# Designing a minibinder for a LuxR family regulator

The target is a regulatory LuxR family protein from Gammaproteobacteria, possibly a single domain of it.

Target sequence: MKSFQPQTNGSPFDLLSEREIQIALMIASCEKVQSISDKLCLSPKTVNTYRYRIFEKLSISSDVELALLAVRHGMVDATT

Starting minibinder sequence: SNAASKKKKMKVTKKMFKDFKDMLKDAKKQIKKAKKAGDKKQLRMLKDMYDDTLEFIERIAEQQPNSKRIKKLLKDAKKVFKLLD

The predicted pose of the binder on its target:
């Protein structure tokens, strides 16, 4: 990980809207879709559409990739 | 980053289409109900919630111009979001 450092000037999370960042961090913290849905008063289908939008903007394809990216960029703590 | 610079096309699955179709059906019902009730707060919340969804669907349709399902999804989304005008 540390021997393989990307050469970027900014965080890819800068591409996300405020709501997308909120949902991305909840997913990266291992919150389930139903819990996110309940907390944000969104249907599970709507939460899933946010997941697809986040994945597209970050060029990833899974919740695991999202969590790894978020840890890499200091958006979440991997030790919790 | 050079290692993270690989372009990755969004893979469009049946589940993804169903989730967007269902979301649009729910949005259409919520918009019509809020308009009938004169509920401006709900209409503003729905607009905020869906602002980026149309842009996303447009990008996917541009990336996959041969997909009838994506073209139809885009057409349906435009109809629903026009209700917020």
């Amino acid at each position: 990980m540390k021997s393989f450092q990307p050469q970027t000037n900014g965080s890819p999370f800068d591409l996300l809207s405020e709501r997308e960042i909120q949902i991305a961090l909840m997913i990266a913290s291992c919150e389930k879709v139903q819990s996110i849905s309940d907390k944000l008063c969104l249907s599970p289908k709507t939460v899933n559409t946010y997941r697809y939008r986040i994945f597209e903007k970050l060029s990833i394809s899974s919740d695991v990739e999202l969590a790894l990216l978020a840890v890499r960029h200091g958006m979440v703590d991997a030790t919790t | 980053s050079n290692a993270a610079s690989k372009k990755k096309k969004m893979k469009v699955t049946k589940k993804m289409f169903k989730d967007f179709k269902d979301m649009l059906k729910d949005a259409k019902k919520q918009i019509k109900k809020a308009k009938k009730a004169g509920d401006k707060k709900q209409l503003r919340m729905l607009k905020d919630m869906y602002d980026d969804t149309l842009e996303f669907i447009e990008r996917i349709a541009e990336q996959q111009p041969n997909s009838k399902r994506i073209k139809k999804l885009l057409k349906d989304a435009k109809k629903v979001f026009k209700l917020l005008d």

All structures and binding effects here are computed predictions, not experimental measurements.

## Variant 1

Problem: Does D19E, in the binder's first helix, reduce binding to the target?

Solution: Yes, it reduces predicted binding. Binder Asp19 forms a salt bridge with target Lys45, and both rests against and hydrogen-bonds to target Asn48 and Tyr52. Glutamate keeps the latter contacts but loses the bridge, perhaps because its extra carbon displaces the charge. Elsewhere, binder Met49 gains a backbone hydrogen bond to target Arg53 and binder Lys18 no longer crowds target Lys45, apparently without making up the difference. The starting design stays.

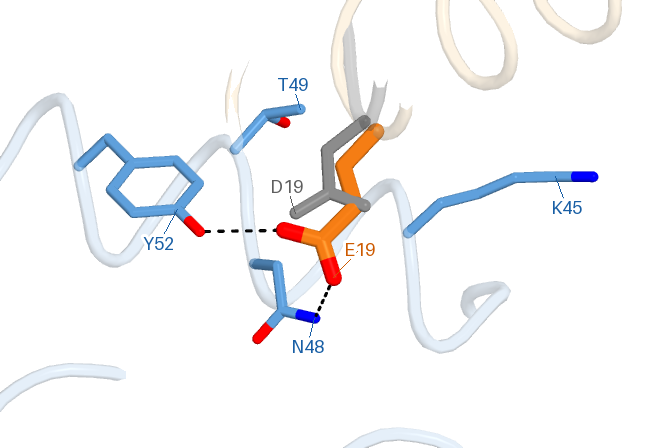
D19E near target Lys45, Asn48, Thr49 and Tyr52, with the old side chain gray, the new one orange and target residues blue. Throughout, dashed lines are the polar contacts of just the one model drawn; the text goes by what most predictions agree on, which may be fewer bonds.

## Variant 2

Problem: Relative to the starting design, is the K11I/D22G/M49T/D52Y variant a tighter or a looser binder?

Solution: Tighter, according to the prediction. Binder loop residue 52 trades an aspartate, which bridges to target Arg53 but sits near the like-charged target Glu20, for a tyrosine that only grazes Arg53. Neighboring Asp51 gains a backbone hydrogen bond to that arginine. In helix 2, the new threonine gives up methionine's contact with target Leu42 but keeps the backbone hydrogen bond to target Tyr50.

In helix 1, binder residues 19 and 22 both lose their salt bridges to target Lys45, while repulsion from binder Lys18 disappears. Loop residue 11 makes no lasting contact either way. Relief of like-charge pairs may help, but no single swap can be credited. All four carry forward.

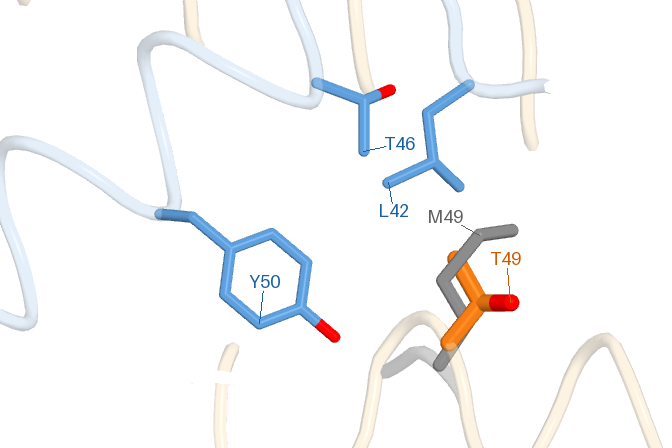
M49T beside target Leu42, Thr46 and Tyr50.

## Variant 3

Problem: How does M23Y, in the binder's first helix, look for binding?

Solution: Very poor; predicted binding deteriorates sharply, and the binder has no reliable placement. Binder Met23 lies against target Thr46 and Thr49. A flexible methionine can mold itself to these short side chains, whereas a broad, rigid ring probably cannot. Met23 stays.

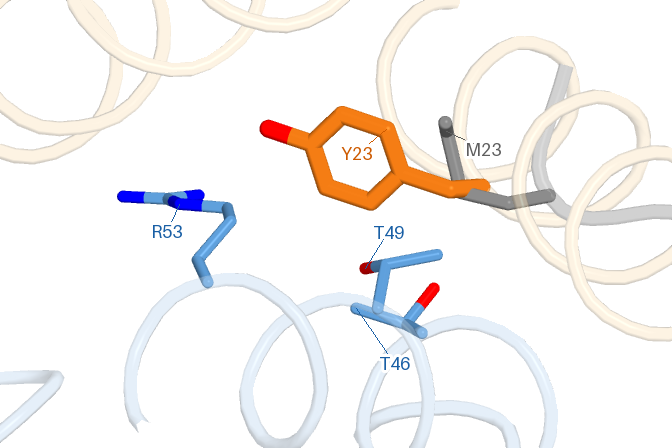
M23Y near target Thr46, Thr49 and Arg53.

## Variant 4

Problem: Does K7Y/M10L/Y52F/F56V reduce binding to the target?

Solution: Yes, the predicted drop is large, and the bound arrangement becomes uncertain. In the best design so far, binder loop residues Lys7 and Tyr52 have only glancing contacts. Met10, in the opening loop, covers target Tyr52, Phe55 and Glu56, while Phe56 in helix 3 covers target Tyr52, Arg53 and Glu56. Leucine and valine have less reach and might leave this patch poorly covered, though the swaps cannot be separated. None is kept.

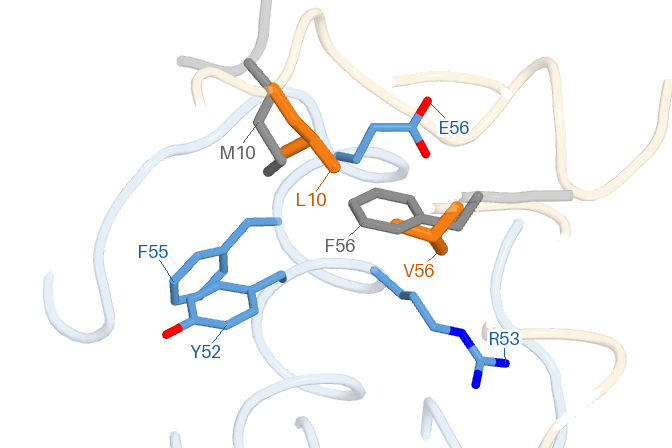
M10L and F56V overlaid on the earlier design's pose, near target Tyr52, Arg53, Phe55 and Glu56.

## Variant 5

Problem: Relative to the best design so far, is K8H/D48E/D51E/Y52F a tighter or a looser binder?

Solution: Much looser in the prediction, with no trustworthy complex. Binder loop residue Lys8 touches target Ser59 and pairs with target Glu65, a bridge that the shorter, mostly neutral histidine is unlikely to reproduce. The other swaps cluster in helix 2 and the following loop, where Asp48 brushes target Tyr50, Asp51 makes its backbone hydrogen bond to target Arg53, and binder Tyr52 skims that arginine. Either region could be responsible. The variant is dropped.

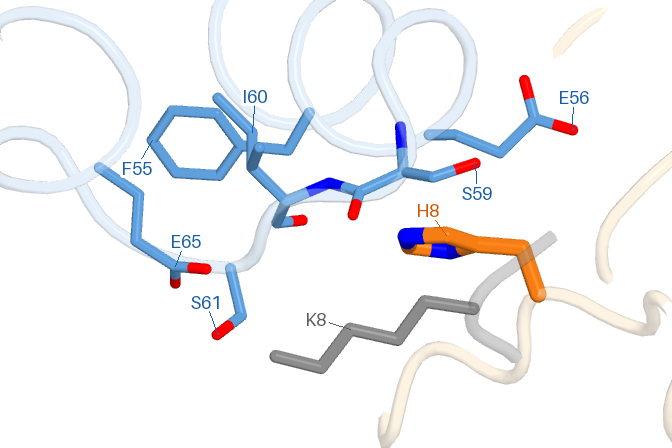
K8H overlaid on the earlier design's pose, near target Glu56, Ser59 and Glu65.

## Variant 6

Problem: How does F56Y, in the binder's third helix, look for binding?

Solution: Poor; modelled binding deteriorates. Phenylalanine lies against target Tyr52, Arg53 and Glu56, but tyrosine retains only Glu56. Binder Asp51 also loses its backbone hydrogen bond to target Arg53, although binder Asp26 gains contact with target Ser43. The added hydroxyl probably needs room or a polar partner and pushes the ring out of place. Phe56 stays.

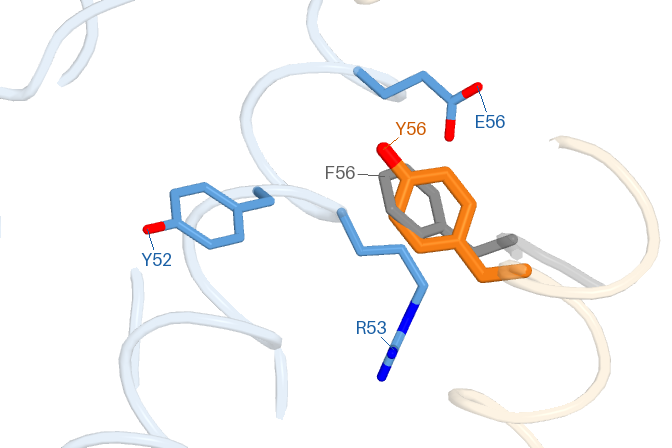
F56Y beside target Tyr52, Arg53 and Glu56.

## Variant 7

Problem: Does D19N/F56Y reduce binding to the target?

Solution: Yes, it greatly reduces predicted binding and leaves the docking unresolved. Binder Asp19 hydrogen-bonds to target Asn48 and Tyr52. Asparagine has a similar size, but removes the charge and replaces an accepting oxygen with a donating amide group. F56Y alone is less damaging, which suggests that D19N adds harm, possibly because both swaps disturb contacts with target Tyr52. Neither is kept.

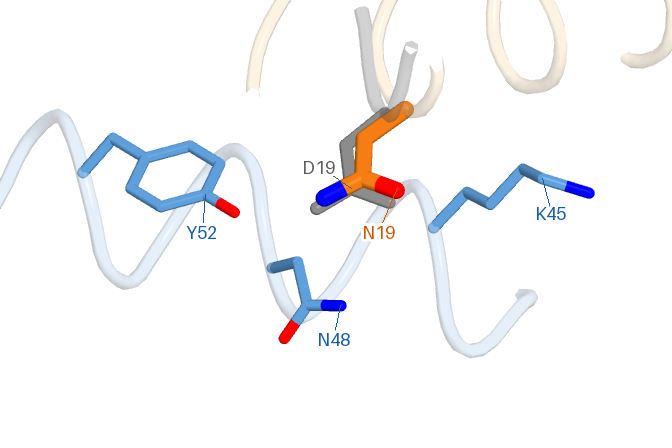
D19N overlaid on the earlier design's pose, near target Lys45, Asn48 and Tyr52.

## Variant 8

Problem: Relative to the best design so far, is T53H/F56R a tighter or a looser binder?

Solution: Far looser by prediction, without a dependable binding position. Both helix 3 residues engage target Arg53, binder Thr53 through a hydrogen bond and Phe56 through its ring. Histidine is bulkier than threonine, and arginine would bring a positive charge close to the target's own. Either could spoil the fit, and both are discarded.

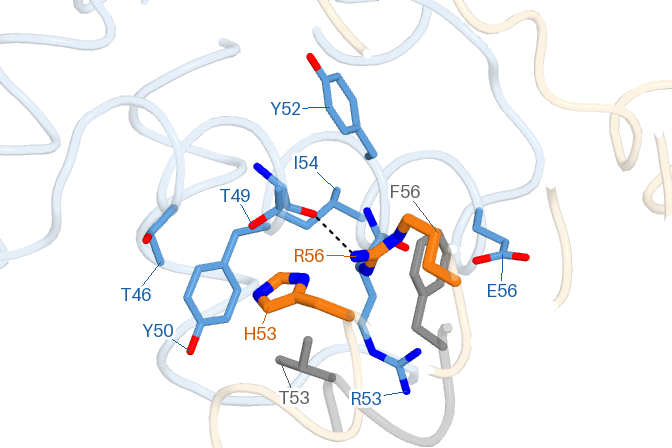
T53H and F56R near target Tyr50, Tyr52, Arg53 and Glu56.

## Variant 9

Problem: How does I70M, in the binder's fourth helix, look for binding?

Solution: Promising: predicted binding improves. Neither side chain keeps contact with the target. Elsewhere, binder Met23 now reaches target Lys45 and binder Tyr50 hydrogen-bonds to target Thr46. The unbranched methionine may let the binder's helices settle differently, but the contacts do not reveal a mechanism. I70M joins the best design so far.

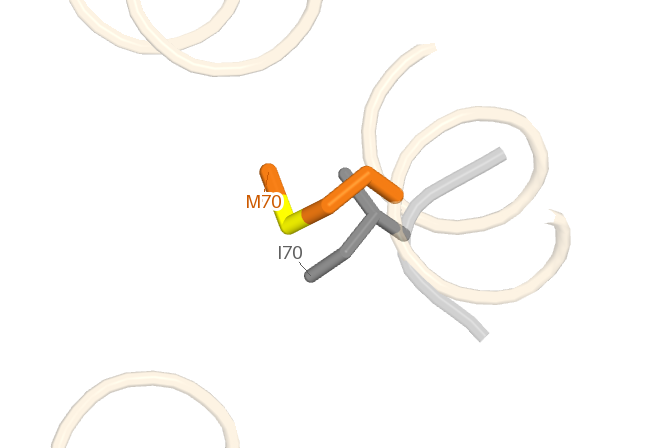
I70M, with no target residue close enough to be drawn.

## Variant 10

Problem: Does D19E/M23L/T49W/D51S reduce binding to the target?

Solution: Yes, the computed loss is severe, and no credible complex emerges. D19E is already unfavorable alone in the starting design. M23L shortens and branches the side chain spanning target Lys45, Thr46 and Thr49. Binder Thr49 and Asp51 make backbone hydrogen bonds to target Tyr50 and Arg53, respectively, and a bulky tryptophan could dislodge that stretch. The cause cannot be narrowed down, and none of the swaps is kept.

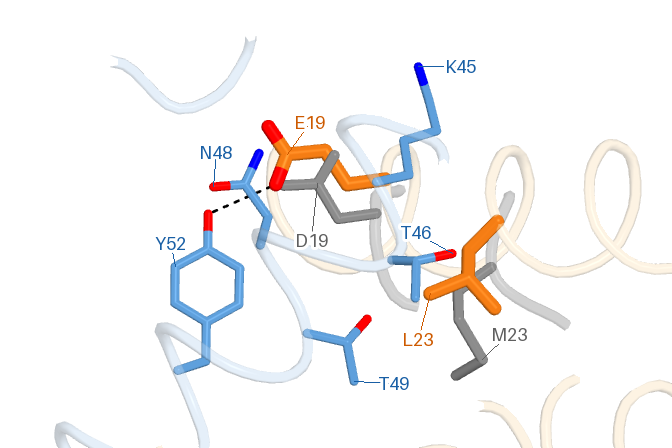
D19E and M23L near target Lys45, Thr46, Asn48, Thr49 and Tyr52.

## Variant 11

Problem: Relative to the best design so far, is K7L/K15I a tighter or a looser binder?

Solution: Much looser, the model predicts, and it cannot place the binder reliably. Binder loop residue Lys7 has no persistent contact here, and Lys15 in helix 1 only brushes target Asn48 and Tyr52, so the contacts do not explain the result. Removing positive charge or adding exposed hydrophobic surface might matter. Both lysines stay.

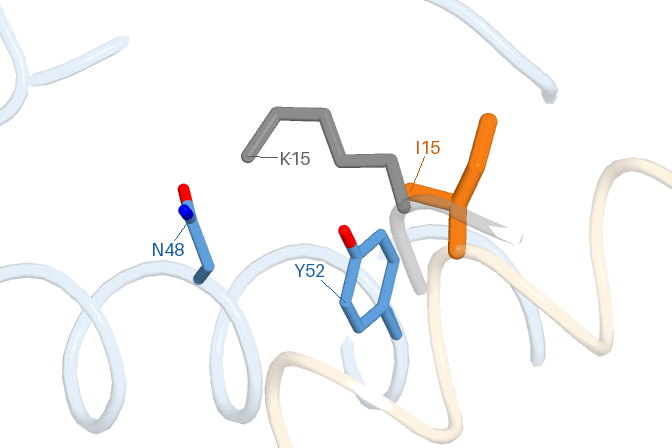
K15I near target Asn48 and Tyr52.

## Variant 12

Problem: How does K8V/F20L look for binding?

Solution: Poor; binding is expected to deteriorate. In helix 1, binder Phe20 rests against target Thr49 and Tyr52, whereas the smaller leucine reaches only Thr49. Loop residue 8 has no stable contact before or after in this comparison. The lost ring contact is the visible change, but that does not make it the cause, since K8V also removes a charge. The pair is set aside.

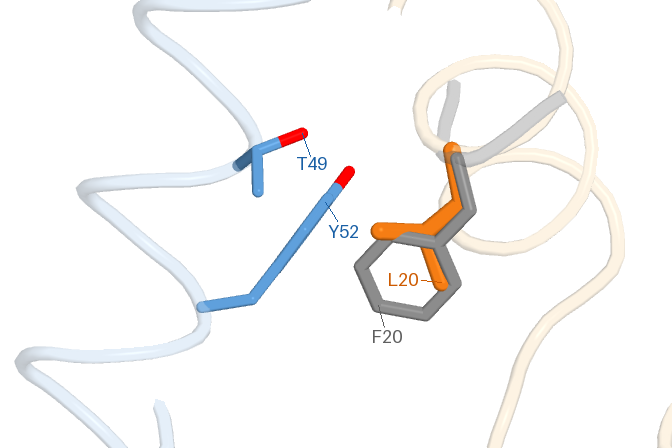
F20L beside target Thr49 and Tyr52.

## Variant 13

Problem: Does F20Y, in the binder's first helix, reduce binding to the target?

Solution: Yes, it reduces modelled binding substantially. The ring still meets target Thr49 and Tyr52, and its hydroxyl adds a hydrogen bond to the backbone of that threonine. However, binder Met23 loses target Lys45, and the hydrogen bonds from binder Tyr50 to target Thr46 and binder Asp51 to target Arg53 vanish. Accommodating the hydroxyl seems to cost more across the interface than it gains locally. The swap is dropped.

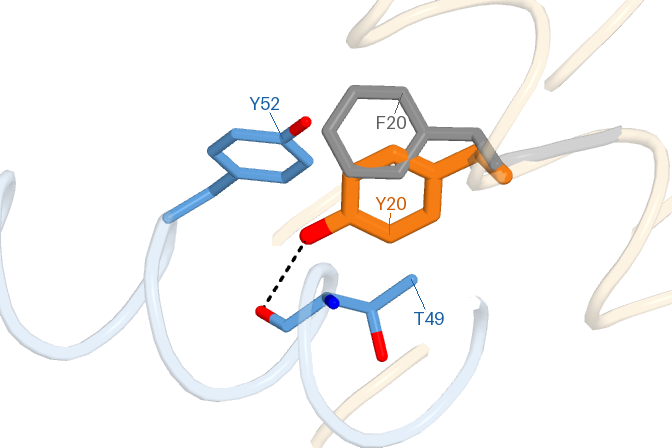
F20Y beside target Thr49 and Tyr52.

## Variant 14

Problem: Relative to the best design so far, is K15E/M16L a tighter or a looser binder?

Solution: Looser, by a wide predicted margin. In helix 1, Leu16 still meets target Tyr52 as methionine does, while Glu15 grazes that tyrosine but no longer target Asn48. Farther away, binder Met23 loses target Lys45 and binder Tyr50 loses its hydrogen bond to target Thr46. Charge reversal or leucine's branching may shift the helix. Both swaps are discarded.

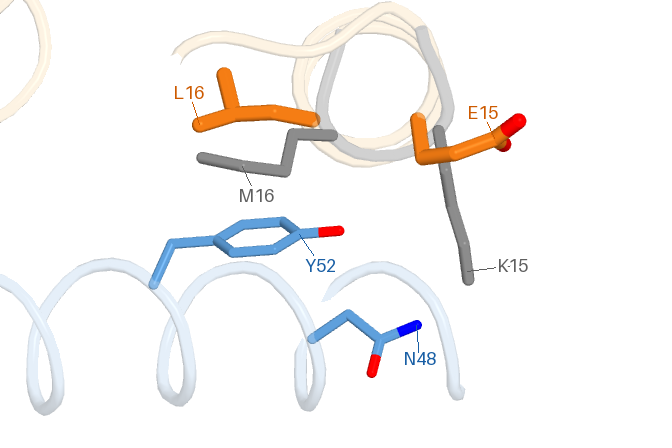
K15E and M16L near target Asn48 and Tyr52.

## Variant 15

Problem: How does F20L/Y52E look for binding?

Solution: Promising: computed binding improves. Binder Leu20 again contacts target Thr49 and gives up target Tyr52. In the binder's loop, a tyrosine that merely skims target Arg53 becomes a glutamate that forms a salt bridge with target Lys57, despite lying near target Glu20. Since F20L also appears in the less favorable variant 12, the new bridge is a plausible source of the gain, although neither swap is tested alone. Both carry forward.

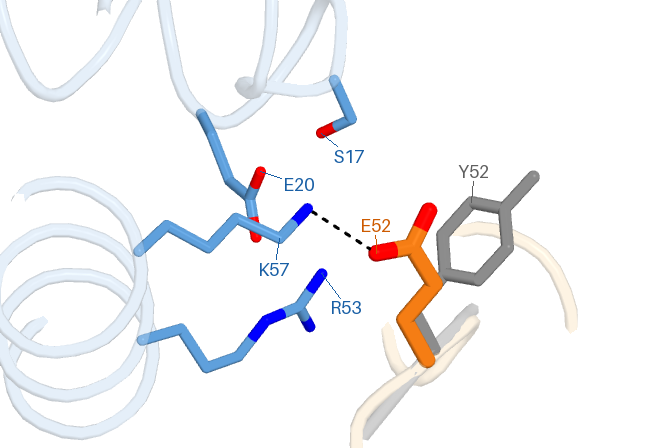
Y52E near target Ser17, Glu20, Arg53 and Lys57.

## Variant 16

Problem: Does K15G/G22Y/F56D/R59K reduce binding to the target?

Solution: Yes, predicted binding falls steeply, and the binder's position is left in doubt. In helix 3, F56D replaces the ring covering target Tyr52, Arg53 and Glu56 with a small acid likely to repel that glutamate. R59K keeps its charge but shortens the side chain bridging to target Glu56. In helix 1, glycine at 15 may weaken the helix, and tyrosine at 22 adds bulk near target Lys45. Their separate effects are unknown, and none is kept.

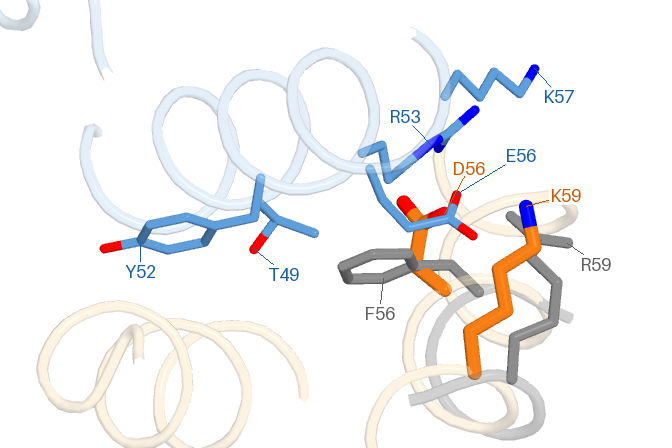
F56D and R59K overlaid on the earlier design's pose, near target Tyr52, Arg53, Glu56 and Lys57.

## What the target wants from a binder

The best design overall is variant 15, which differs from the start by K11I/F20L/D22G/M49T/D52E/I70M. It is predicted to bind far better than the start, and its interface is modelled with confidence.

Final sequence: SNAASKKKKMIVTKKMFKDLKGMLKDAKKQIKKAKKAGDKKQLRMLKDTYDETLEFIERIAEQQPNSKRMKKLLKDAKKVFKLLD

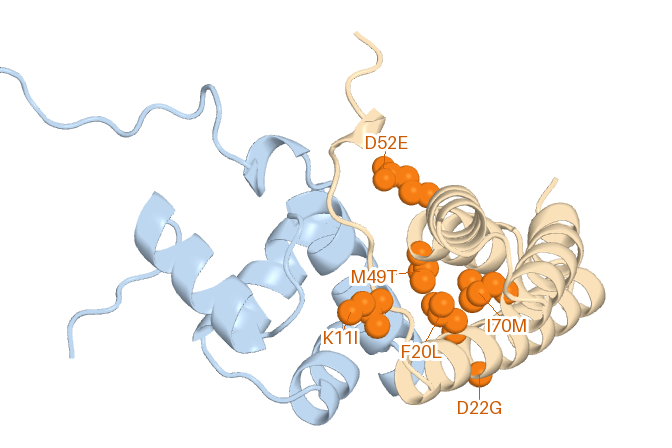
The final complex, with the target pale blue, the binder pale orange and side chains that differ from the start shown as orange spheres.

The predictions favor hydrophobic cover along the target helix running from Lys45 to Lys57. Binder Met10, Met16 and Phe56 surround target Tyr52, while binder Leu20 and Met23 cover target Thr49. Single swaps most directly support phenylalanine at 56 and flexible methionine at 23. Position 20 accommodates phenylalanine or, alongside Glu52, leucine. Away from the interface, methionine is favored over isoleucine at 70.

Around that core, the predictions favor well-placed polar groups. A short acid at binder position 19 engages target Lys45, Asn48 and Tyr52. Binder Thr53 and Asp51 hydrogen-bond to target Arg53, and binder Asp26, Thr49 and Tyr50 to target Ser43, Tyr50 and Thr46, respectively. Binder Glu52 pairs with target Lys57, and binder Lys7 and Arg59 with target Glu56.

The predictions disfavor tyrosine at binder positions 20, 23 and 56, and lengthening Asp19. Replacing binder Lys7, Lys8 or Lys15 also accompanies weaker predicted binding every time, though always in combination with other swaps.